The starting design is a nanobody (VHH) modelled against a Sel1 repeat family protein, where its three CDR loops and part of its framework lie across a largely helical surface.

Target sequence: MKFRSVSNPVTSTSHGVTPPKRISMRVAEWLLDSPRLGDSPSVKHLAGRLLKQPAREGVVAAQSRLGQLMCRECGNARDRRIGQDLLRQAARAGDDRARRALGEIEG

Starting design: QWQLVESGGGLVQAGGSLRLSCTASGFTSSIYAMGWYRQTAGNEREWVAFIVLGGDTVYADSVKGRFTISRDNAKNTVYLQMNSLKPEDTAVYYCAAGPEDYPGLSWGQGTPVTVSS

Backbone model:
Amino acid sequence: MKFRSVSNPVTSTSHGVTPPKRISMRVAEWLLDSPRLGDSPSVKHLAGRLLKQPAREGVVAAQSRLGQLMCRECGNARDRRIGQDLLRQAARAGDDRARRALGEIEG
Amino acid sequence: QWQLVESGGGLVQAGGSLRLSCTASGFTSSIYAMGWYRQTAGNEREWVAFIVLGGDTVYADSVKGRFTISRDNAKNTVYLQMNSLKPEDTAVYYCAAGPEDYPGLSWGQGTPVTVSS
């Protein structure tokens, strides 16, 4: 997973519809929080794609959630480091979940 | 308050195909995630496939390559094309949907699918 490619808007255009940023974040959270569905690697990957644009635009909850995914689900150091940077951004903005997630990683 | 109505279930021989459909009605805004769960007697519902607005899809491992989910956004309708059916696919199939502003999952009444060996 390449966080750098988020600079190009990820448009999943199935016949010309791109979900608005707020909606894509809500869908991602719903997918991740649904029992059994959120445990699937393919669902986590989709949710991560949906969170990239809101996180780039500064939506704190998206930074927190994407950061947690990248730290916990990606097995490479680069993605883990990007995830930690996202969590730091969210924690500085007051997000308690990001603050807790950083504490778990650093401990 | 809106309804989800499933159709297309029935009896089919192993190796056969069925197409399920689910239409949402009474909803005043776009439905952003629609999909299917299934349930066998005595077990918890398990997810099968979902499609989100924008067209991205996900499938449970047990159906990947055999089932295809698609959506007609203009009609708020989702379809599940089920090919190469196995007796293990026997279940009641439930349509499920997630509009933006509700915290839970809405369910249809279910459509039974029986795959005979």

All structures and outcomes here come from prediction rather than measurement, and real binding may differ. Numbering is sequential along each chain, not by an antibody scheme, and residues belong to the binder unless marked as the target's.

Ala33, Phe50 and Leu105 gather around target Trp30, while Tyr32 rests on target Ile23 and Val27. Trp47, Val52 and Val58 extend the hydrophobic contact toward target Val43 and Leu46. Salt bridges join Glu44 to target Arg36, Asp56 to target Arg49, and both Glu100 and Asp101 to target Arg26. Each round applies replacements to the best design so far, called the template, and is compared with it.

In round 1, p.Tyr32Ile/p.Glu100Tyr is predicted to bind better and becomes the template. Ile32 leaves target Ile23 to lie against target Arg26, Val27 and Trp30. Tyr100 trades the salt bridge with target Arg26 for packing and keeps the backbone hydrogen bond. Arginine's long side chain offers surface as well as charge, which may suit both replacements.

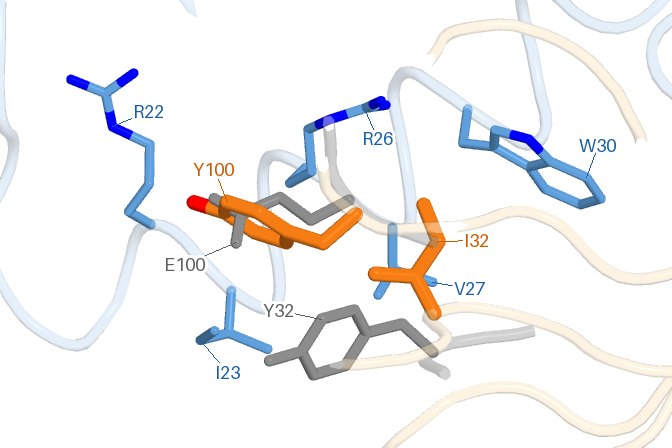
Close-up of p.Tyr32Ile/p.Glu100Tyr, with old side chains gray, new ones orange, and target residues, including Arg26, Val27 and Trp30, blue. The close-ups each come from a single predicted structure, whose polar contacts are dashed; the description keeps to bonds found in a majority of the models.

With p.Tyr100Leu/p.Gly104Glu in round 2, computed binding goes down. Leu100 still meets target Arg26, but the pose shifts and the backbone hydrogen bond disappears. Gly104 grazed target Trp30, whereas Glu104 finds no stable partner. The template stands.

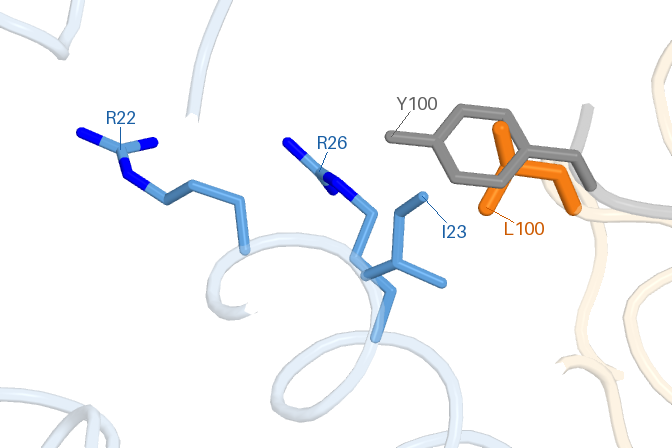
The p.Tyr100Leu replacement beside target Arg22, Ile23 and Arg26.

Round 3 introduces p.Leu53Asp/p.Leu105Thr, which is expected to help and is carried forward. Asp53 contacts target Ile23 as leucine did, and the smaller Thr105 largely withdraws from target Trp30. The pose adjusts, and Tyr37 gains a hydrogen bond to the backbone of target Pro35. The replaced side chains themselves offer no clear explanation.

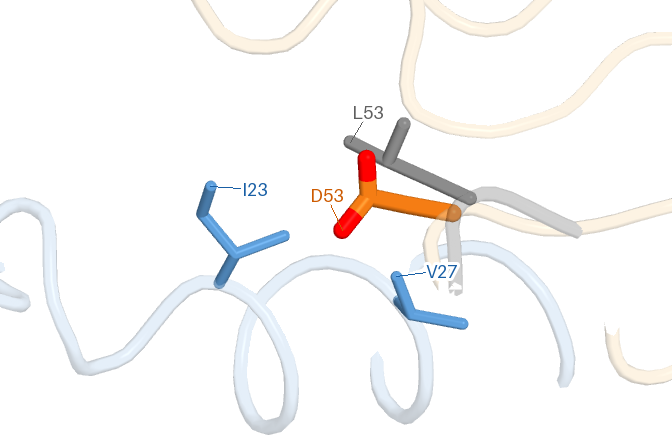
The p.Leu53Asp replacement beside target Ile23 and Val27.

The round 4 variant, p.Ala97Lys/p.Tyr100Val/p.Asp101Val, is predicted to bind worse and is set aside. Tyr100 lay against target Ile23 and Arg26, with a backbone bond to the latter; in the shifted pose, Val100 meets target Trp30 instead. Gly104 loses its backbone bond to that tryptophan, and neither Lys97 nor Val101 makes a lasting contact. Valine may be too short to replace tyrosine here.

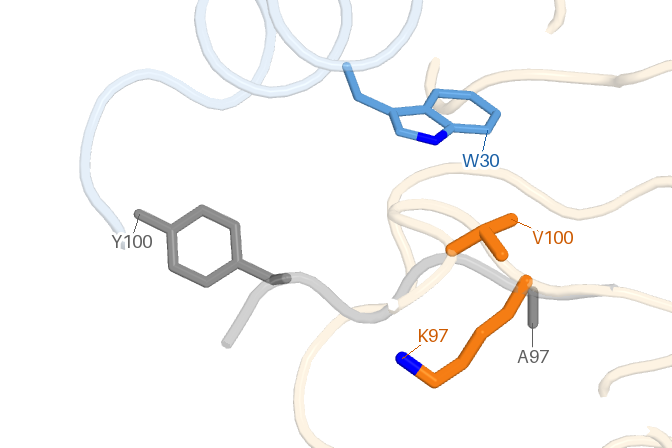
View of p.Ala97Lys/p.Tyr100Val with target Trp30.

In round 5, p.Val58Phe/p.Tyr102Leu/p.Thr105Tyr sends computed binding sharply down. Position 58 moves from target Val43 to target Leu46 and Leu50, while positions 102 and 105 remain marginal. Glu44 loses its salt bridge, and Arg45 approaches the like-charged target Arg36. The bulky phenylalanine may push the framework out of place.

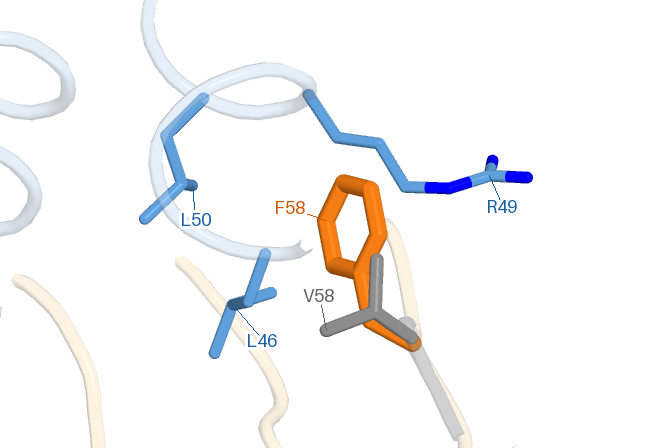
The p.Val58Phe replacement with target Leu46, Arg49 and Leu50.

Round 6, p.Ala33Ile/p.Tyr100Asp, is expected to hurt considerably. Ile33 meets target Val27 and Leu31 rather than target Trp30, which Ile32 also leaves as the pose shifts. Asp100 forms a salt bridge with target Arg26 but lacks tyrosine's packing and backbone bond. Charge pairing apparently cannot offset these losses.

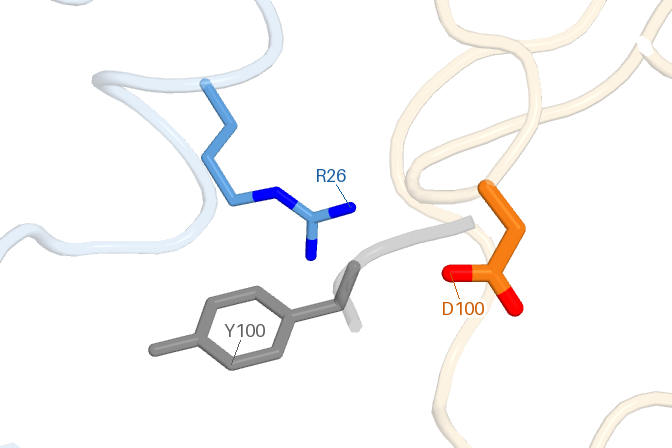
The p.Tyr100Asp replacement beside target Arg26.

For p.Ile32Phe/p.Asp56Leu/p.Val58Phe in round 7, predicted binding is far worse. Phe32 adds contact with target Ile23, but Leu56 gives up target Leu46 and the salt bridge to target Arg49. Phe58 moves to target Leu50. As in round 5, target Arg36 loses Glu44 and has Arg45 nearby, which casts suspicion on the shared Phe58.

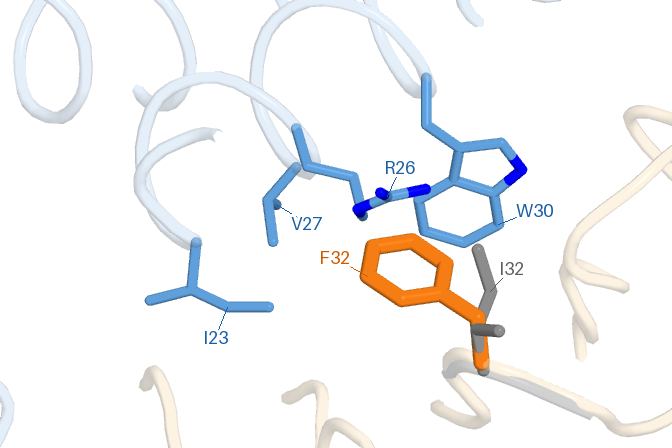
The p.Ile32Phe replacement among target Ile23, Arg26, Val27 and Trp30.

Round 8 tests p.Val58Ile/p.Tyr59Pro/p.Asp101Glu, and computed binding falls steeply. Ile58 contacts target Leu46 in place of target Val43, Pro59 loses a faint contact with target Ser42, and position 101 stays unengaged. Proline lacks a backbone amide hydrogen and may disturb this strand, a possible source of the shifted pose.

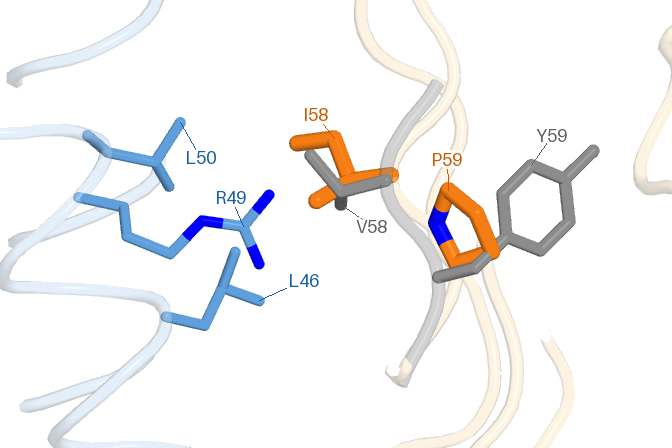
View of p.Val58Ile/p.Tyr59Pro with target Leu46, Arg49 and Leu50.

In round 9, p.Asp56Arg/p.Gly104Asp is predicted to bind much worse, so the round 3 design remains the template. The nanobody takes a different pose, with Arg56 hydrogen bonding to target Ser24, plausibly because it is repelled by target Arg49, the aspartate's former partner. Asp104 only brushes target Pro35 and lacks glycine's backbone bond to target Trp30.

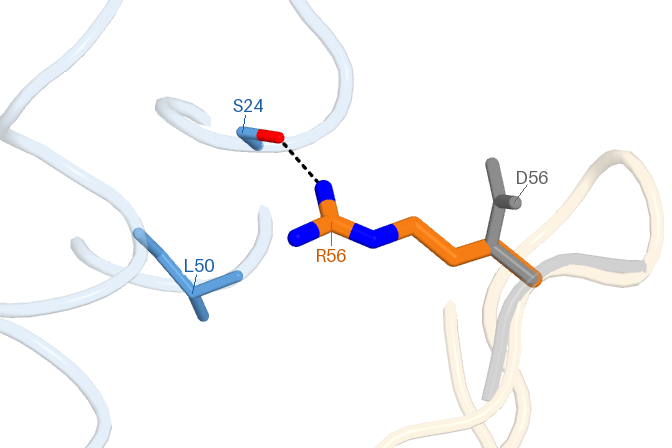
The p.Asp56Arg replacement with target Ser24 and Leu50.

With p.Gly98Arg/p.Tyr100Leu/p.Thr105Leu in round 10, computed binding goes up, and this variant becomes the template. Arg98 and the restored Leu105 both settle against target Trp30, which their predecessors hardly reached. Leu100 retains tyrosine's contacts with target Ile23 and Arg26, backbone bond included. Ile32 exchanges target Trp30 for target Ile23, and the Tyr37 hydrogen bond is lost. Covering the tryptophan from CDR3 may outweigh that loss. Leucine's fit at position 100 also points toward Glu104 as the difficulty in round 2.

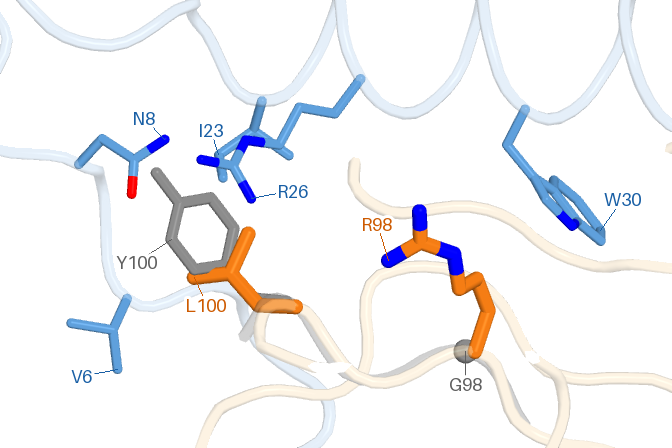
View of p.Gly98Arg/p.Tyr100Leu with target Ile23, Arg26 and Trp30.

Round 11, p.Ser30Gly/p.Ile32Leu, leaves computed binding about the same and is not retained. Leu32 reaches target Trp30 instead of target Ile23, while Leu105 loses the tryptophan, suggesting an even exchange. Position 30 only skims the target's N-terminal segment in either form.

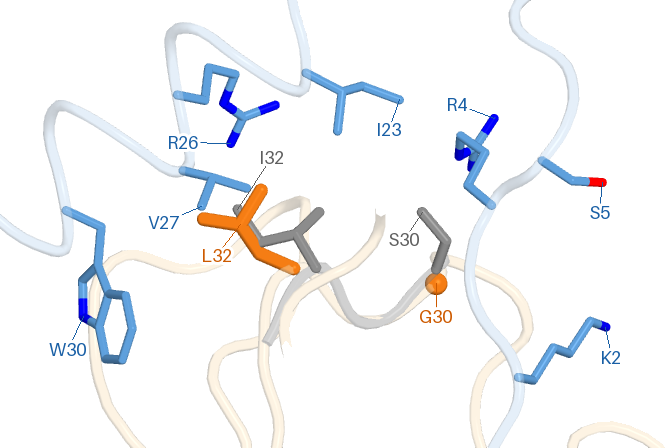
View of p.Ser30Gly/p.Ile32Leu with target Lys2, Arg4, Ile23 and Trp30.

The round 12 combination, p.Ile32Phe/p.Ala33Leu/p.Arg98Leu, is expected to hurt greatly. Both leucines maintain contact with target Trp30, and Phe32 leaves target Arg26 while reaching target Ser24 and Leu50. The pose shifts, separating Val52, Asp53 and Leu100 from target Val27, Ile23 and Arg26, respectively. Extra bulk in CDR1 may lever the neighbouring loops away.

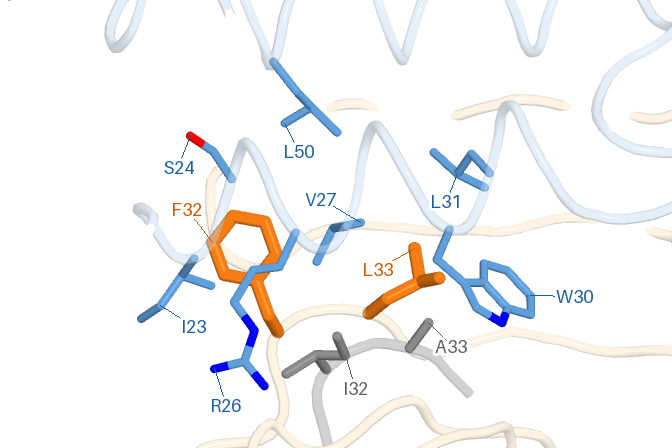
View of p.Ile32Phe/p.Ala33Leu with target Ile23, Val27, Trp30 and Leu50.

In round 13, p.Ser30Trp/p.Val58Leu/p.Leu100Met is predicted to bind about as well as the template, which stays. The binder's new tryptophan spans target Arg4, Pro19, Pro20 and Ile23, Leu58 adds target Leu31, and Met100 preserves the backbone bond to target Arg26. As the pose shifts, Trp47 leaves target Ser40 and Val52 leaves target Leu46, perhaps cancelling the gains.

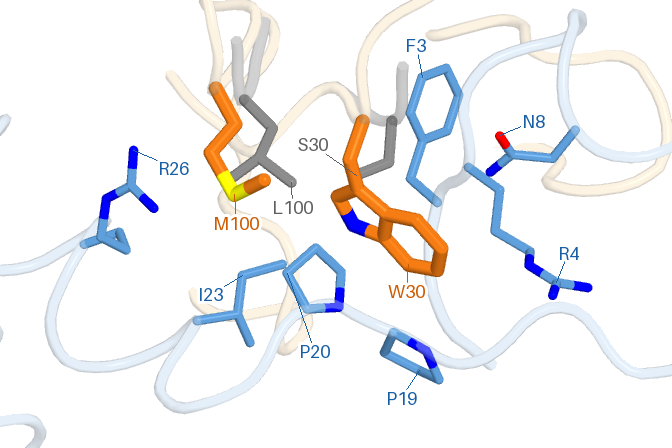
View of p.Ser30Trp/p.Leu100Met with target Arg4, Pro19, Pro20, Ile23 and Arg26.

Round 14 brings p.Phe27Leu/p.Asp56Glu, with little expected effect and no change of template. Glu56 reproduces aspartate's contact with target Leu46 and its salt bridge to target Arg49, so either acid seems to fit. Leu27 lets go of target Met1 at no evident cost.

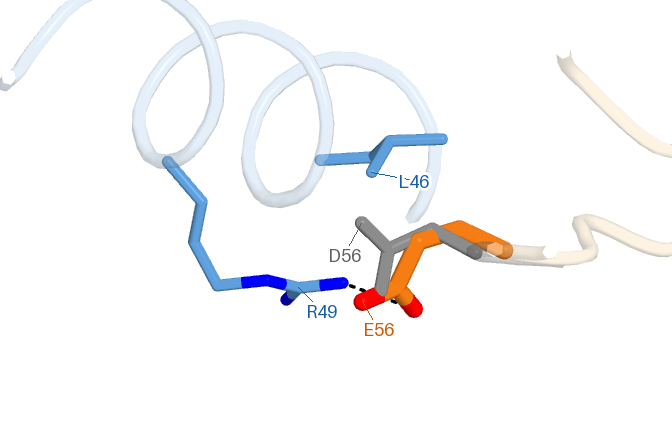
The p.Asp56Glu replacement beside target Leu46 and Arg49.

For p.Ser30Met/p.Arg98Lys/p.Leu100Phe in round 15, computed binding is roughly level, and the template is kept. Lys98 lies against target Trp30 as arginine did, probably through a similar hydrocarbon stem. Phe100 repeats leucine's interactions, and Met30 picks up target Ile23 without apparent benefit.

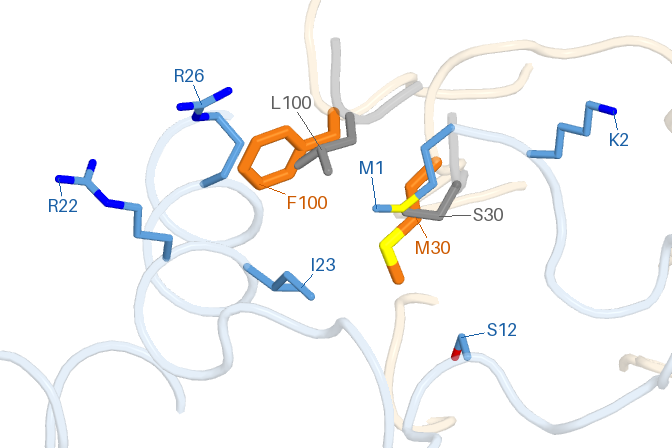
View of p.Ser30Met/p.Leu100Phe with target Arg22, Ile23 and Arg26.

In round 16, p.Phe27Trp/p.Val52Glu/p.Asp56Gly is predicted to bind far worse. No reliable pose emerges, so new contacts cannot be assigned. In the template, Val52 sits against target Val27 and Leu46, a nonpolar setting likely to disfavour glutamate, and glycine cannot supply the Asp56 salt bridge.

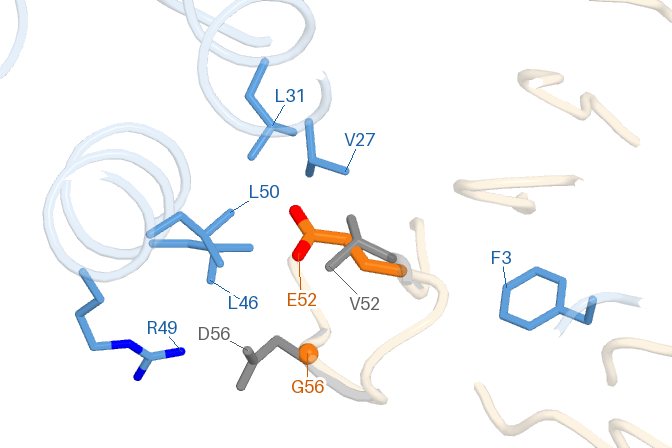
View of p.Val52Glu/p.Asp56Gly, laid onto the template's pose, with target Val27, Leu46 and Arg49.

Round 17, p.Phe27Tyr/p.Leu100Phe, is expected to make little difference and is not adopted. Tyr27 keeps the contact with target Met1. Phe100 adds target Lys21 to leucine's partners, while Arg98 comes near target Arg26, where repulsion could offset the extra packing.

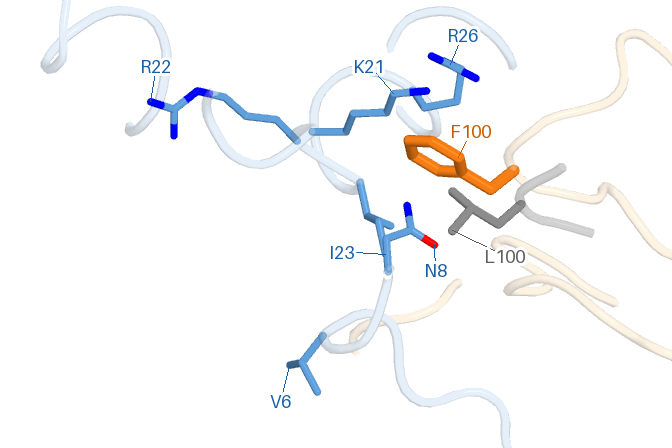
The p.Leu100Phe replacement with target Lys21, Ile23 and Arg26.

With p.Phe27Ala/p.Thr28Ala/p.Tyr59Leu in round 18, computed binding hardly moves, and the template holds. Neither alanine engages target Met1, but Met34 now does. Leu59, like tyrosine, only grazes target Ser42, which gains a hydrogen bond from Lys64. These peripheral contacts appear interchangeable.

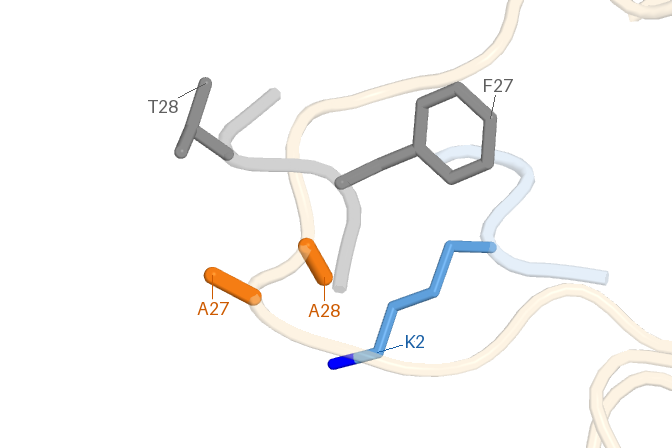
View of p.Phe27Ala/p.Thr28Ala with target Lys2.

In round 19, p.Asp53Ser/p.Asp56Glu/p.Arg98Lys is predicted to bind much like the template and does not replace it. Ser53 loosens from target Ile23, and Lys98 stays on target Trp30. Glu56 keeps target Leu46 but forms no salt bridge this time, suggesting that the bridge itself is not essential.

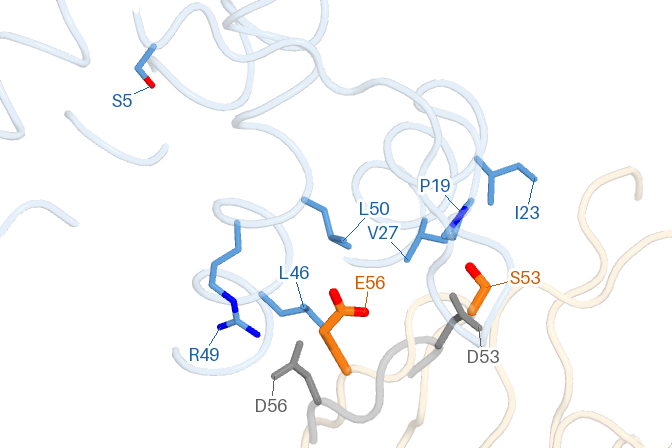
View of p.Asp53Ser/p.Asp56Glu with target Ile23, Val27, Leu46 and Arg49.

The best design overall is the round 10 template, which is predicted to bind far better than the start. Its net replacements are p.Tyr32Ile/p.Leu53Asp/p.Gly98Arg/p.Glu100Leu, position 105 having returned to leucine.

Final design: QWQLVESGGGLVQAGGSLRLSCTASGFTSSIIAMGWYRQTAGNEREWVAFIVDGGDTVYADSVKGRFTISRDNAKNTVYLQMNSLKPEDTAVYYCAARPLDYPGLSWGQGTPVTVSS

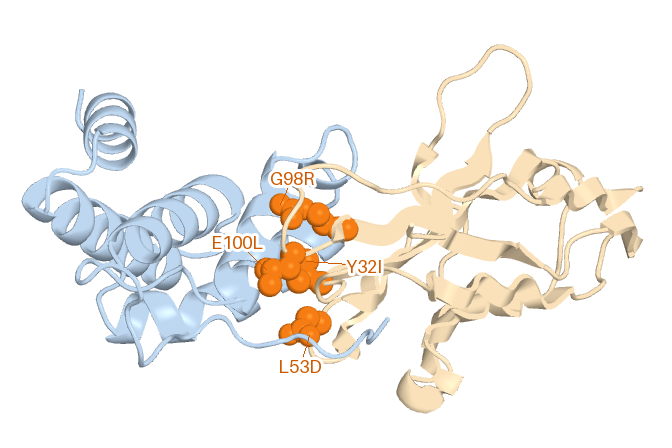
The whole final complex, with the target pale blue, the binder pale orange, and side chains that differ from the start as orange spheres.

The predictions favour a binder that covers target Trp30 and the neighbouring helical surface without crowding it, although every round combines replacements and individual preferences are therefore inferred. Ala33, Phe50, Leu105 and a long arginine or lysine at 98 surround the tryptophan. Position 32 suits isoleucine or leucine. Position 100 suits a sizeable uncharged side chain (leucine, methionine, phenylalanine or tyrosine) that lies along target Arg26 with the backbone hydrogen bond intact. Trp47, Val52 and valine or leucine at 58 complete the hydrophobic face, flanked by Glu44 opposite target Arg36 and an acid at 56 near target Arg49. Positions 27 and 30 tolerate wide variation.

The predictions argue against phenylalanine at 32 or 58, larger side chains at 33, valine or aspartate at 100, acids at 52 or 104, proline at 59, and removal of the acid at 56.